# Antibody variants against a Flavobacterium DUF4296 protein

The target is a DUF4296 domain-containing protein from Flavobacterium.

Target sequence: MKKALFVLAALMVLVSCKEDSTVKAPKKPIDRAVMIAIYYDLALLEASKYQMLSKTEYQKTTPKAFIFKKYKIDSVQFAQNNQFYAASIEDYKAMFQEVEKRLQTRSNQMDTLIKRKQEALKKKAKHKRNDKTESKAEALAQ

Starting antibody Fv, numbered sequentially along each chain: VH: QVQLVQSGAEVKKPGASVKVSCKAFGYIFTSAYIHWVRQAPGQGLEWVGWINPKYGSTRYAQKFQGRVTMTRDTSISTAYMELSRLRSDDTAVYYCARYPFTSTWGLDSWGQGTMVTVSS VL: DIQMTQSPSSVSASVGDRVTIACQASQYIEYFLNWYQQRPGKAPQLLIYKADTLESGVPSRFSGSGSGTDFTLTINSLQPEDFATYYCQQSYISPYTFGGGTKLEIK

The predicted pose of the binder on its target:
Amino acid sequence: MKKALFVLAALMVLVSCKEDSTVKAPKKPIDRAVMIAIYYDLALLEASKYQMLSKTEYQKTTPKAFIFKKYKIDSVQFAQNNQFYAASIEDYKAMFQEVEKRLQTRSNQMDTLIKRKQEALKKKAKHKRNDKTESKAEALAQ
Amino acid sequence: QVQLVQSGAEVKKPGASVKVSCKAFGYIFTSAYIHWVRQAPGQGLEWVGWINPKYGSTRYAQKFQGRVTMTRDTSISTAYMELSRLRSDDTAVYYCARYPFTSTWGLDSWGQGTMVTVSS
Amino acid sequence: DIQMTQSPSSVSASVGDRVTIACQASQYIEYFLNWYQQRPGKAPQLLIYKADTLESGVPSRFSGSGSGTDFTLTINSLQPEDFATYYCQQSYISPYTFGGGTKLEIK
Repeated sequence: MKKALFVLAALMVLVSCKEDSTVKAPKKPIDRAVMIAIYYDLALLEASKYQMLSKTEYQKTTPKAFIFKKYKIDSVQFAQNNQFYAASIEDYKAMFQEVEKRLQTRSNQMDTLIKRKQEALKKKAKHKRNDKTESKAEALAQ
Repeated sequence: QVQLVQSGAEVKKPGASVKVSCKAFGYIFTSAYIHWVRQAPGQGLEWVGWINPKYGSTRYAQKFQGRVTMTRDTSISTAYMELSRLRSDDTAVYYCARYPFTSTWGLDSWGQGTMVTVSS
Repeated sequence: DIQMTQSPSSVSASVGDRVTIACQASQYIEYFLNWYQQRPGKAPQLLIYKADTLESGVPSRFSGSGSGTDFTLTINSLQPEDFATYYCQQSYISPYTFGGGTKLEIK
């Protein structure tokens, strides 16, 4: 998550240095909400790639190709829409603030699920150990 | 204090055109979309489209494509919606509403509405 | 187009009651769902955006919940000023369609 947020911030800074009032409307517009969803999915996949970089099974990933197929868009359409939204620095900044918020919310939800799963496993281990102790006590009584 | 002030009521014959204005106060006009929403008498809300005042770019509901034109004049912080080839079922109150780029992701300020009546 | 179905279309309730209004999208819209209140003869006013976030100045007796396709507006302890028509709106894919409205009337 941290590295994906940093990469997104760096990309946003590079694009936001270039505000151009002559930027054309895209030929195939993507709704603002859908663009946010695309940016979020790209960031999430990139974060997963960075988290797995130390594993030998990790291969080159094409997050753009996977995401573009999911949203039924092509690279030209995405690039035109990205340029369009990036030309409005305030709007673009707000879109990535929303992406960051969604990434943080997902991270918090995953932490909660992991804690609940660990607690459930601890309870199962205690119950299994208690059952084994009771069975052992019953055998000794015989 | 954000305020959107619309032009007055219009009575038109079928086939005519109407142009409704929406003047913005209390915020940077180019920092938010202006959406247009209409409401026929006794009916619900219907989305017409939006304009981005910074670039003049627009999005229209398919139902209005070819009949609606949204424009703006940034020098007087005013958005316009023009609807052509009017029919009786275009009779409605037409609202403009602000959709800010930041903080709020909804139509957070509405004009008072402009009644457009289309009758023979 | 995404169809937004509100239920009920009308509800009668007394001051102090708890009212729940449902809104269902015909396809996935994540949390891009807004709620508006419209008093008779007035323009709509934003109550809730992004499904569950109260607009500034909206009383805490209003709350929103849901994601995906199923959303709820809840009004706790109804006040006289709450008798109005309520609309949901999706802002995910244009046209940004509204629900049919729910008229909340005094019993």

None of these antibodies has been made or assayed, so every structure and binding effect described here is a prediction.

## Design 1: light chain, E to Y at position 30

Swapping E to Y at light position 30 gives a predicted loss against the starting design, which remains the incumbent. Light E30, in CDR-L1, forms a salt bridge with target R102. Tyrosine can lie against an arginine but offers no opposite charge, which probably accounts for the loss. The variant cannot be placed reliably on the target, so its own contacts are unknown.

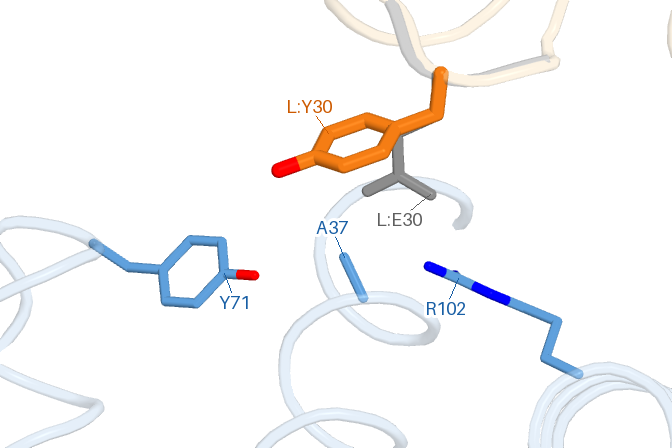
E to Y at light position 30, with the old side chain in gray, the new one in orange, and target A37, Y71 and R102 in blue. These views use one predicted model apiece and draw its polar contacts as dashes; the discussion ignores those that don't recur across predictions.

## Design 2: light chain, E to R at position 30

With E to R at light position 30, the antibody is predicted to bind worse, and the incumbent stands. The modelled complex is uncertain, but arginine would replace the salt bridge to target R102 with a meeting of positive charges. Since both a neutral and a basic replacement fall short, the acid itself appears useful.

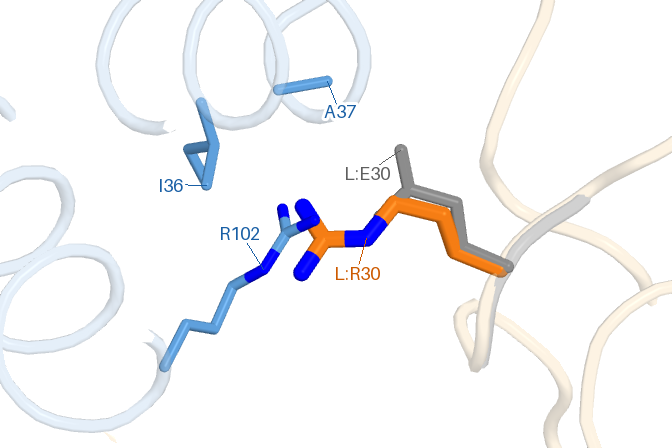
E to R at light position 30, with target I36, A37 and R102.

## Design 3: light chain, I to S at position 93

The swap of I to S at light position 93 brings a predicted loss and is dropped. In the incumbent, this CDR-L3 isoleucine rests against target V34. No dependable structure emerges for the variant, though a small, polar serine seems a poor means of covering a hydrophobic valine.

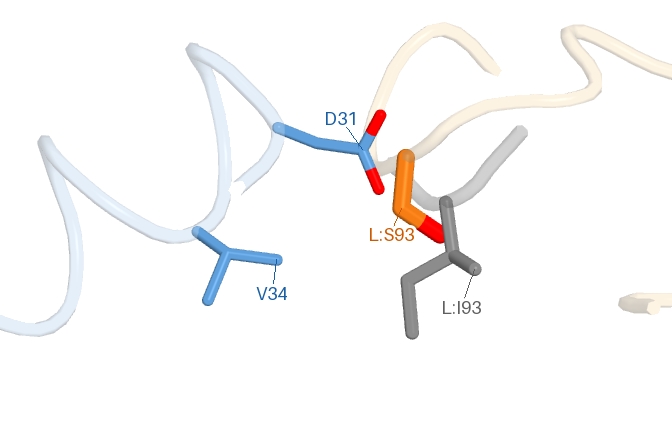
I to S at light position 93, beside target D31 and V34.

## Design 4: light chain, K to Y at position 50

Changing K to Y at light position 50 produces a large predicted loss, so lysine stays. Light K50, in CDR-L2, makes a salt bridge with target E98 while lying near the similarly charged target K101. Tyrosine would remove both the attraction and the repulsion. The variant's binding geometry is unresolved, but the result suggests that the bridge outweighs the repulsion, or that a ring fits badly here.

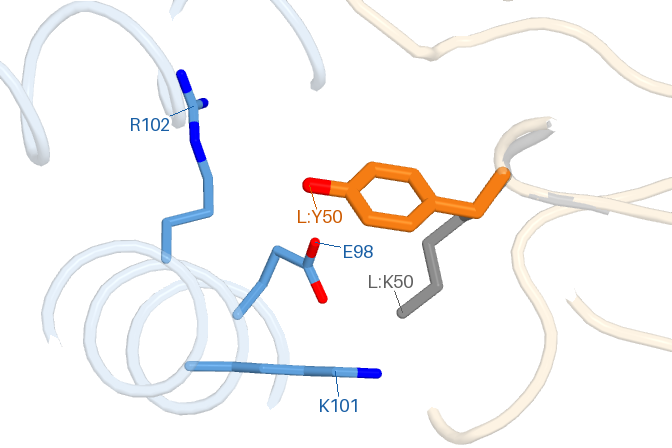
K to Y at light position 50, with target E98, K101 and R102.

## Design 5: heavy chain, Y to F at position 55

With Y to F at heavy position 55, the design is predicted to bind better and becomes the incumbent. The CDR-H2 tyrosine lies against target A87 and S88 and hydrogen-bonds to their backbone. Phenylalanine gives up that bonding, keeps the packing and also reaches target V23. Elsewhere, light Y31 loses its hydrogen bond to target R102.

A plausible reading is that this patch suits a purely nonpolar ring. A hydroxyl must shed water to enter an interface, and its new hydrogen bonds do not always repay that cost.

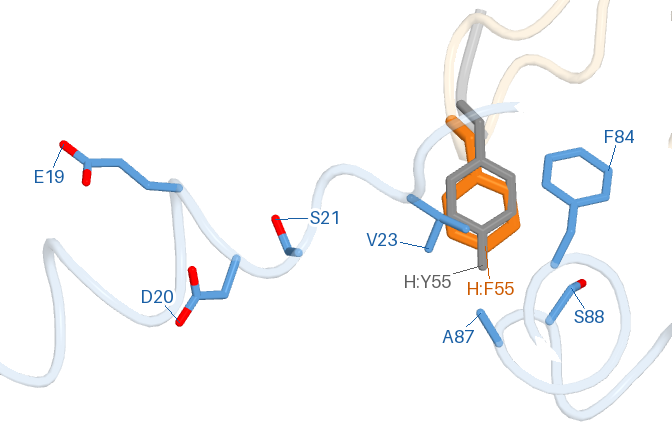
Y to F at heavy position 55, among target residues including V23, F84, A87 and S88.

## Design 6: heavy chain, Y to F at position 33

Swapping Y to F at heavy position 33 causes a large predicted loss, leaving the incumbent unchanged. This CDR-H1 tyrosine hydrogen-bonds to target D91, which a phenylalanine side chain cannot do. There is no trustworthy model of the new complex, but the hydroxyl probably matters because its surroundings, target D91 and R32, are charged. The same chemical change can thus have opposite effects at different sites.

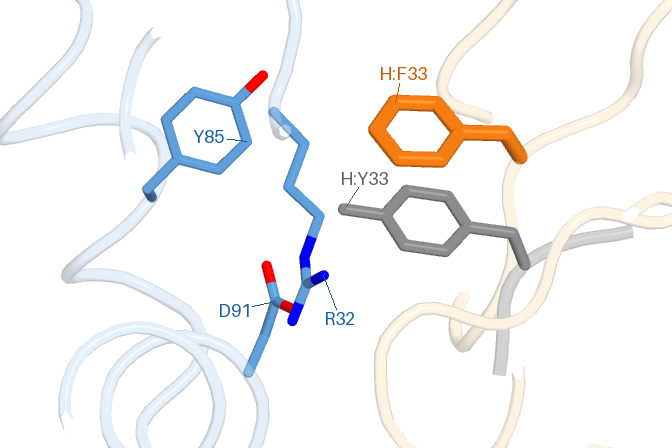
Y to F at heavy position 33, with target R32, Y85 and D91.

## Design 7: heavy chain, R to I at position 59

The design carrying R to I at heavy position 59 is predicted to bind worse and is set aside. Heavy R59, in CDR-H2, leans on target P29 and forms a salt bridge with target D31. Where isoleucine would settle is unclear. It is shorter, branched and uncharged, so the loss may reflect missing reach, missing charge or both.

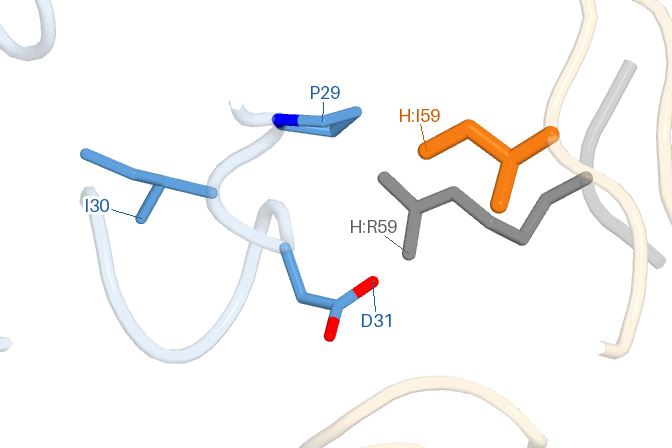
R to I at heavy position 59, alongside target P29, I30 and D31.

## Design 8: heavy chain, F to P at position 101

Changing F to P at heavy position 101 yields a predicted gain, and the swap joins heavy F55 in the incumbent. The CDR-H3 phenylalanine packs against target D91 and makes a backbone hydrogen bond to target R32. Proline retains only the packing, and the hydrogen bond from heavy Y33 to target D91 also disappears.

These contacts do not explain the gain. Proline restricts the backbone and may hold the loop in a suitable shape. The result also suggests that the value of heavy Y33 goes beyond its particular bond to target D91.

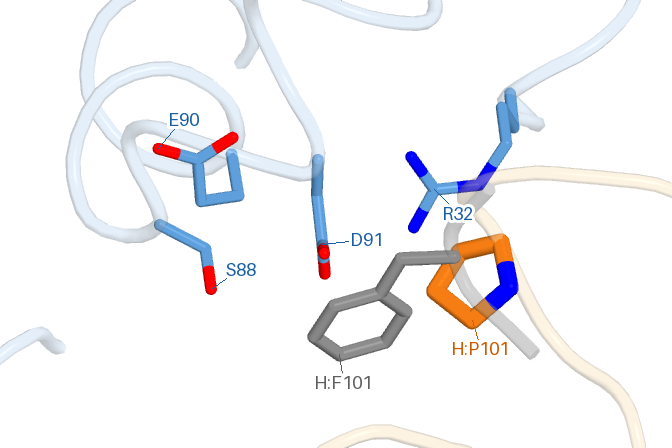
F to P at heavy position 101, with target R32, S88, E90 and D91.

## Design 9: light chain, Y to W at position 92

With Y to W at light position 92, the antibody is predicted to bind far worse than the incumbent, so tyrosine is kept. Light Y92, in CDR-L3, covers A33 and V34 on a target helix. The bulkier tryptophan may not fit against these small side chains, although the variant's placement is too doubtful to show a clash.

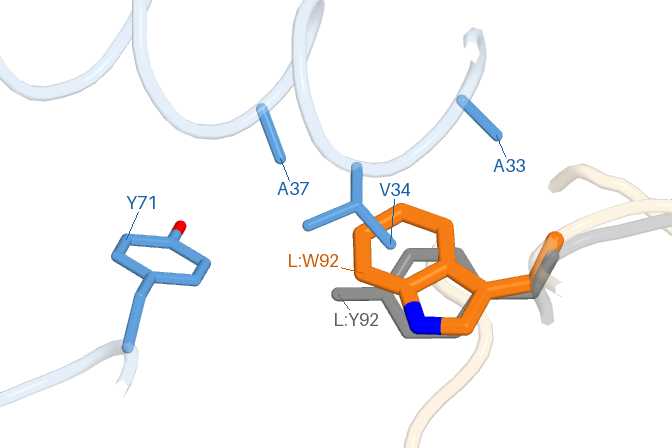
Y to W at light position 92, with target A33, V34, A37 and Y71.

## Design 10: light chain, F to Y at position 32

The swap of F to Y at light position 32 leads to a large predicted loss and is not carried forward. In the incumbent, this CDR-L1 ring sits on target A33. The prediction settles on no convincing arrangement for the variant. Tyrosine adds only a hydroxyl, so the site may lack either room for that group or a well-placed partner for it.

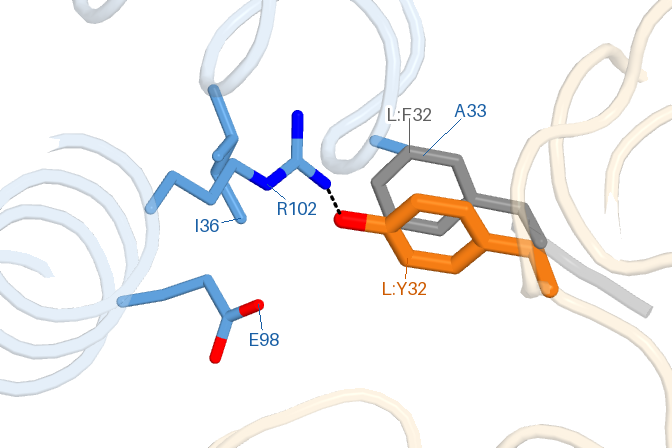
F to Y at light position 32, near target A33, I36, E98 and R102.

## Design 11: light chain, I to L at position 93

Swapping I to L at light position 93 results in a predicted loss, and the incumbent holds. Where isoleucine packs against target V34, leucine only grazes target D31 and V34. Neighbouring light Y92 also loses its packing on target A33. Leucine matches isoleucine in size and hydrophobicity but branches farther from the backbone. Taken with the serine result, this points to a need for nonpolar bulk of a particular shape.

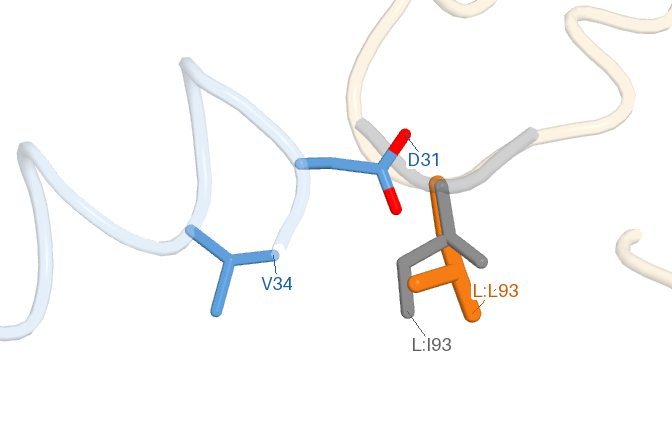
I to L at light position 93, beside target D31 and V34.

## Design 12: heavy chain, P to E at position 101

The design with P to E at heavy position 101 is predicted to bind worse, so proline remains. Glutamate preserves the packing against target D91 and adds a hydrogen bond to target S88, but it brings a negative charge close to that same aspartate. Heavy T102 also loses contact with target A94. Repulsion and a less constrained loop could each outweigh the new bond, and loop constraint would fit proline's lead over phenylalanine as well.

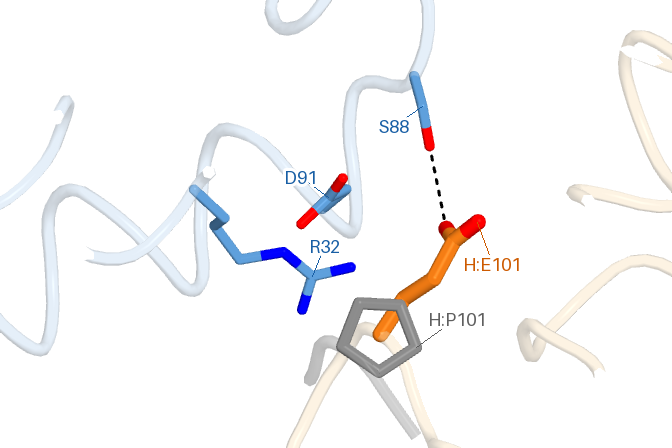
P to E at heavy position 101, with target R32, S88 and D91.

## Design 13: light chain, S to I at position 94

Changing S to I at light position 94 gives a large predicted loss, and the incumbent keeps its serine. This CDR-L3 residue hydrogen-bonds to target D31 through its backbone. Isoleucine has the same backbone groups, so the contact alone does not account for the result, and the variant has no reliable bound structure to inspect. Its branched side chain might crowd target D31 or bend the loop away.

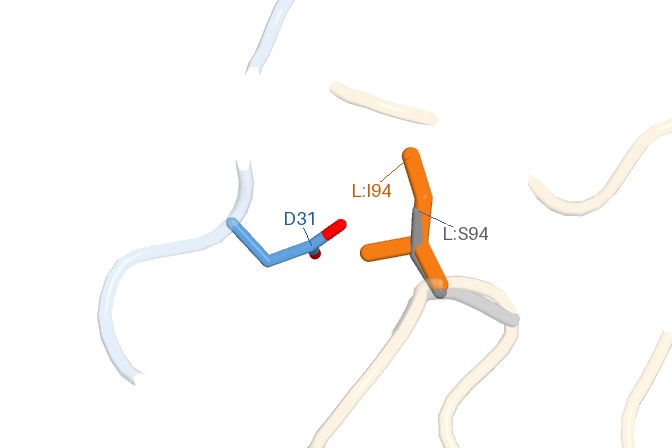
S to I at light position 94, next to target D31.

## Design 14: light chain, Y to F at position 92

With Y to F at light position 92, the design is predicted to bind far worse and is discarded. Phenylalanine should be able to cover target A33 and V34 much as tyrosine does, yet the complex cannot be modelled with confidence. The incumbent's contacts leave this unexplained. Since tryptophan also fares badly, the position may depend on both the size of the tyrosine ring and its hydroxyl.

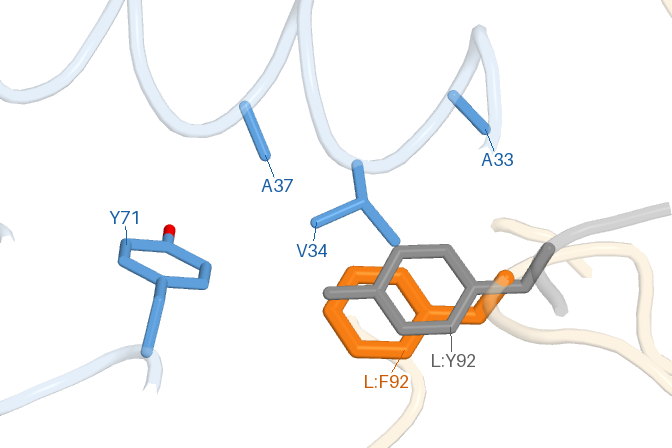
Y to F at light position 92, with target A33, V34, A37 and Y71.

## Design 15: heavy chain, S to V at position 57

The swap of S to V at heavy position 57 brings a predicted gain and enters the incumbent. Before the swap, this CDR-H2 serine only brushes target F84, whereas valine packs against both target F84 and A25. A small hydrophobic side chain likely fills the space better, extending the nonpolar contact that heavy F55 makes nearby.

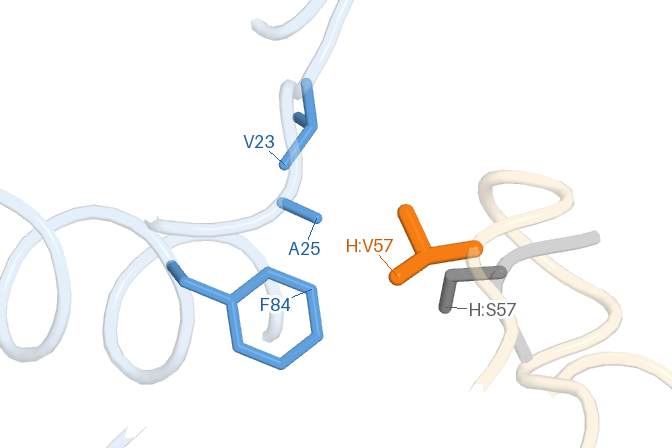
S to V at heavy position 57, with target V23, A25 and F84.

## The swaps carried forward

Design 15 is the best of the series. It combines Y to F at position 55, S to V at position 57 and F to P at position 101, all in the heavy chain. It is predicted to bind far better than the starting design, though confidence in its modelled interface is only moderate.

Final sequence: VH: QVQLVQSGAEVKKPGASVKVSCKAFGYIFTSAYIHWVRQAPGQGLEWVGWINPKFGVTRYAQKFQGRVTMTRDTSISTAYMELSRLRSDDTAVYYCARYPPTSTWGLDSWGQGTMVTVSS VL: DIQMTQSPSSVSASVGDRVTIACQASQYIEYFLNWYQQRPGKAPQLLIYKADTLESGVPSRFSGSGSGTDFTLTINSLQPEDFATYYCQQSYISPYTFGGGTKLEIK

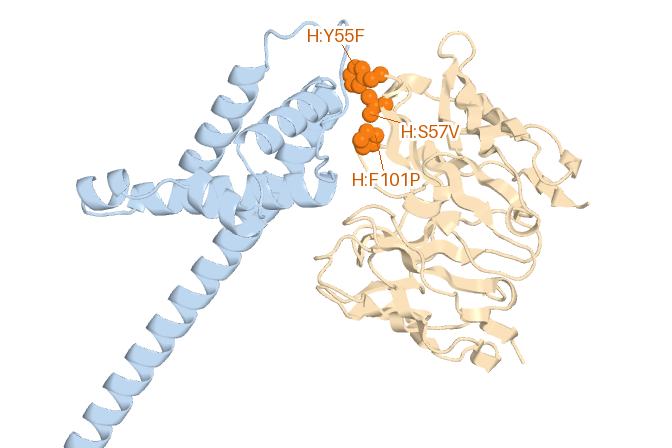
The whole final complex, with the target in pale blue, the antibody in pale orange, and the changed side chains, heavy F55, V57 and P101, as orange spheres.

## What this target wants from a binder

The predictions favor nonpolar side chains in CDR-H2, with heavy F55 against target V23 and A87, and heavy V57 against target A25 and F84. Heavy position 59 prefers arginine to isoleucine, although the final model shows only its packing on target P29, without the salt bridge. Heavy position 33 favors tyrosine, which hydrogen-bonds to target R32 in that model, and heavy position 101 favors proline beside target D91.

On the light chain, the predictions favor complementary charges, with light E30 facing target R102 and light K50 facing target E98. Around target D31, A33 and V34, they favor keeping light F32, Y92, I93 and the small S94. Heavy T102 and W105 and light Y31 and Y96 also contribute contacts, but no swap probes their preferences.

The changes to avoid are removing the light chain's charge pairs, placing an acid next to target D91, and adding bulk at light position 92 or 94. Conservative swaps deserve equal care: exchanging tyrosine and phenylalanine gives a predicted gain at heavy position 55, but large predicted losses at heavy position 33 and light positions 32 and 92.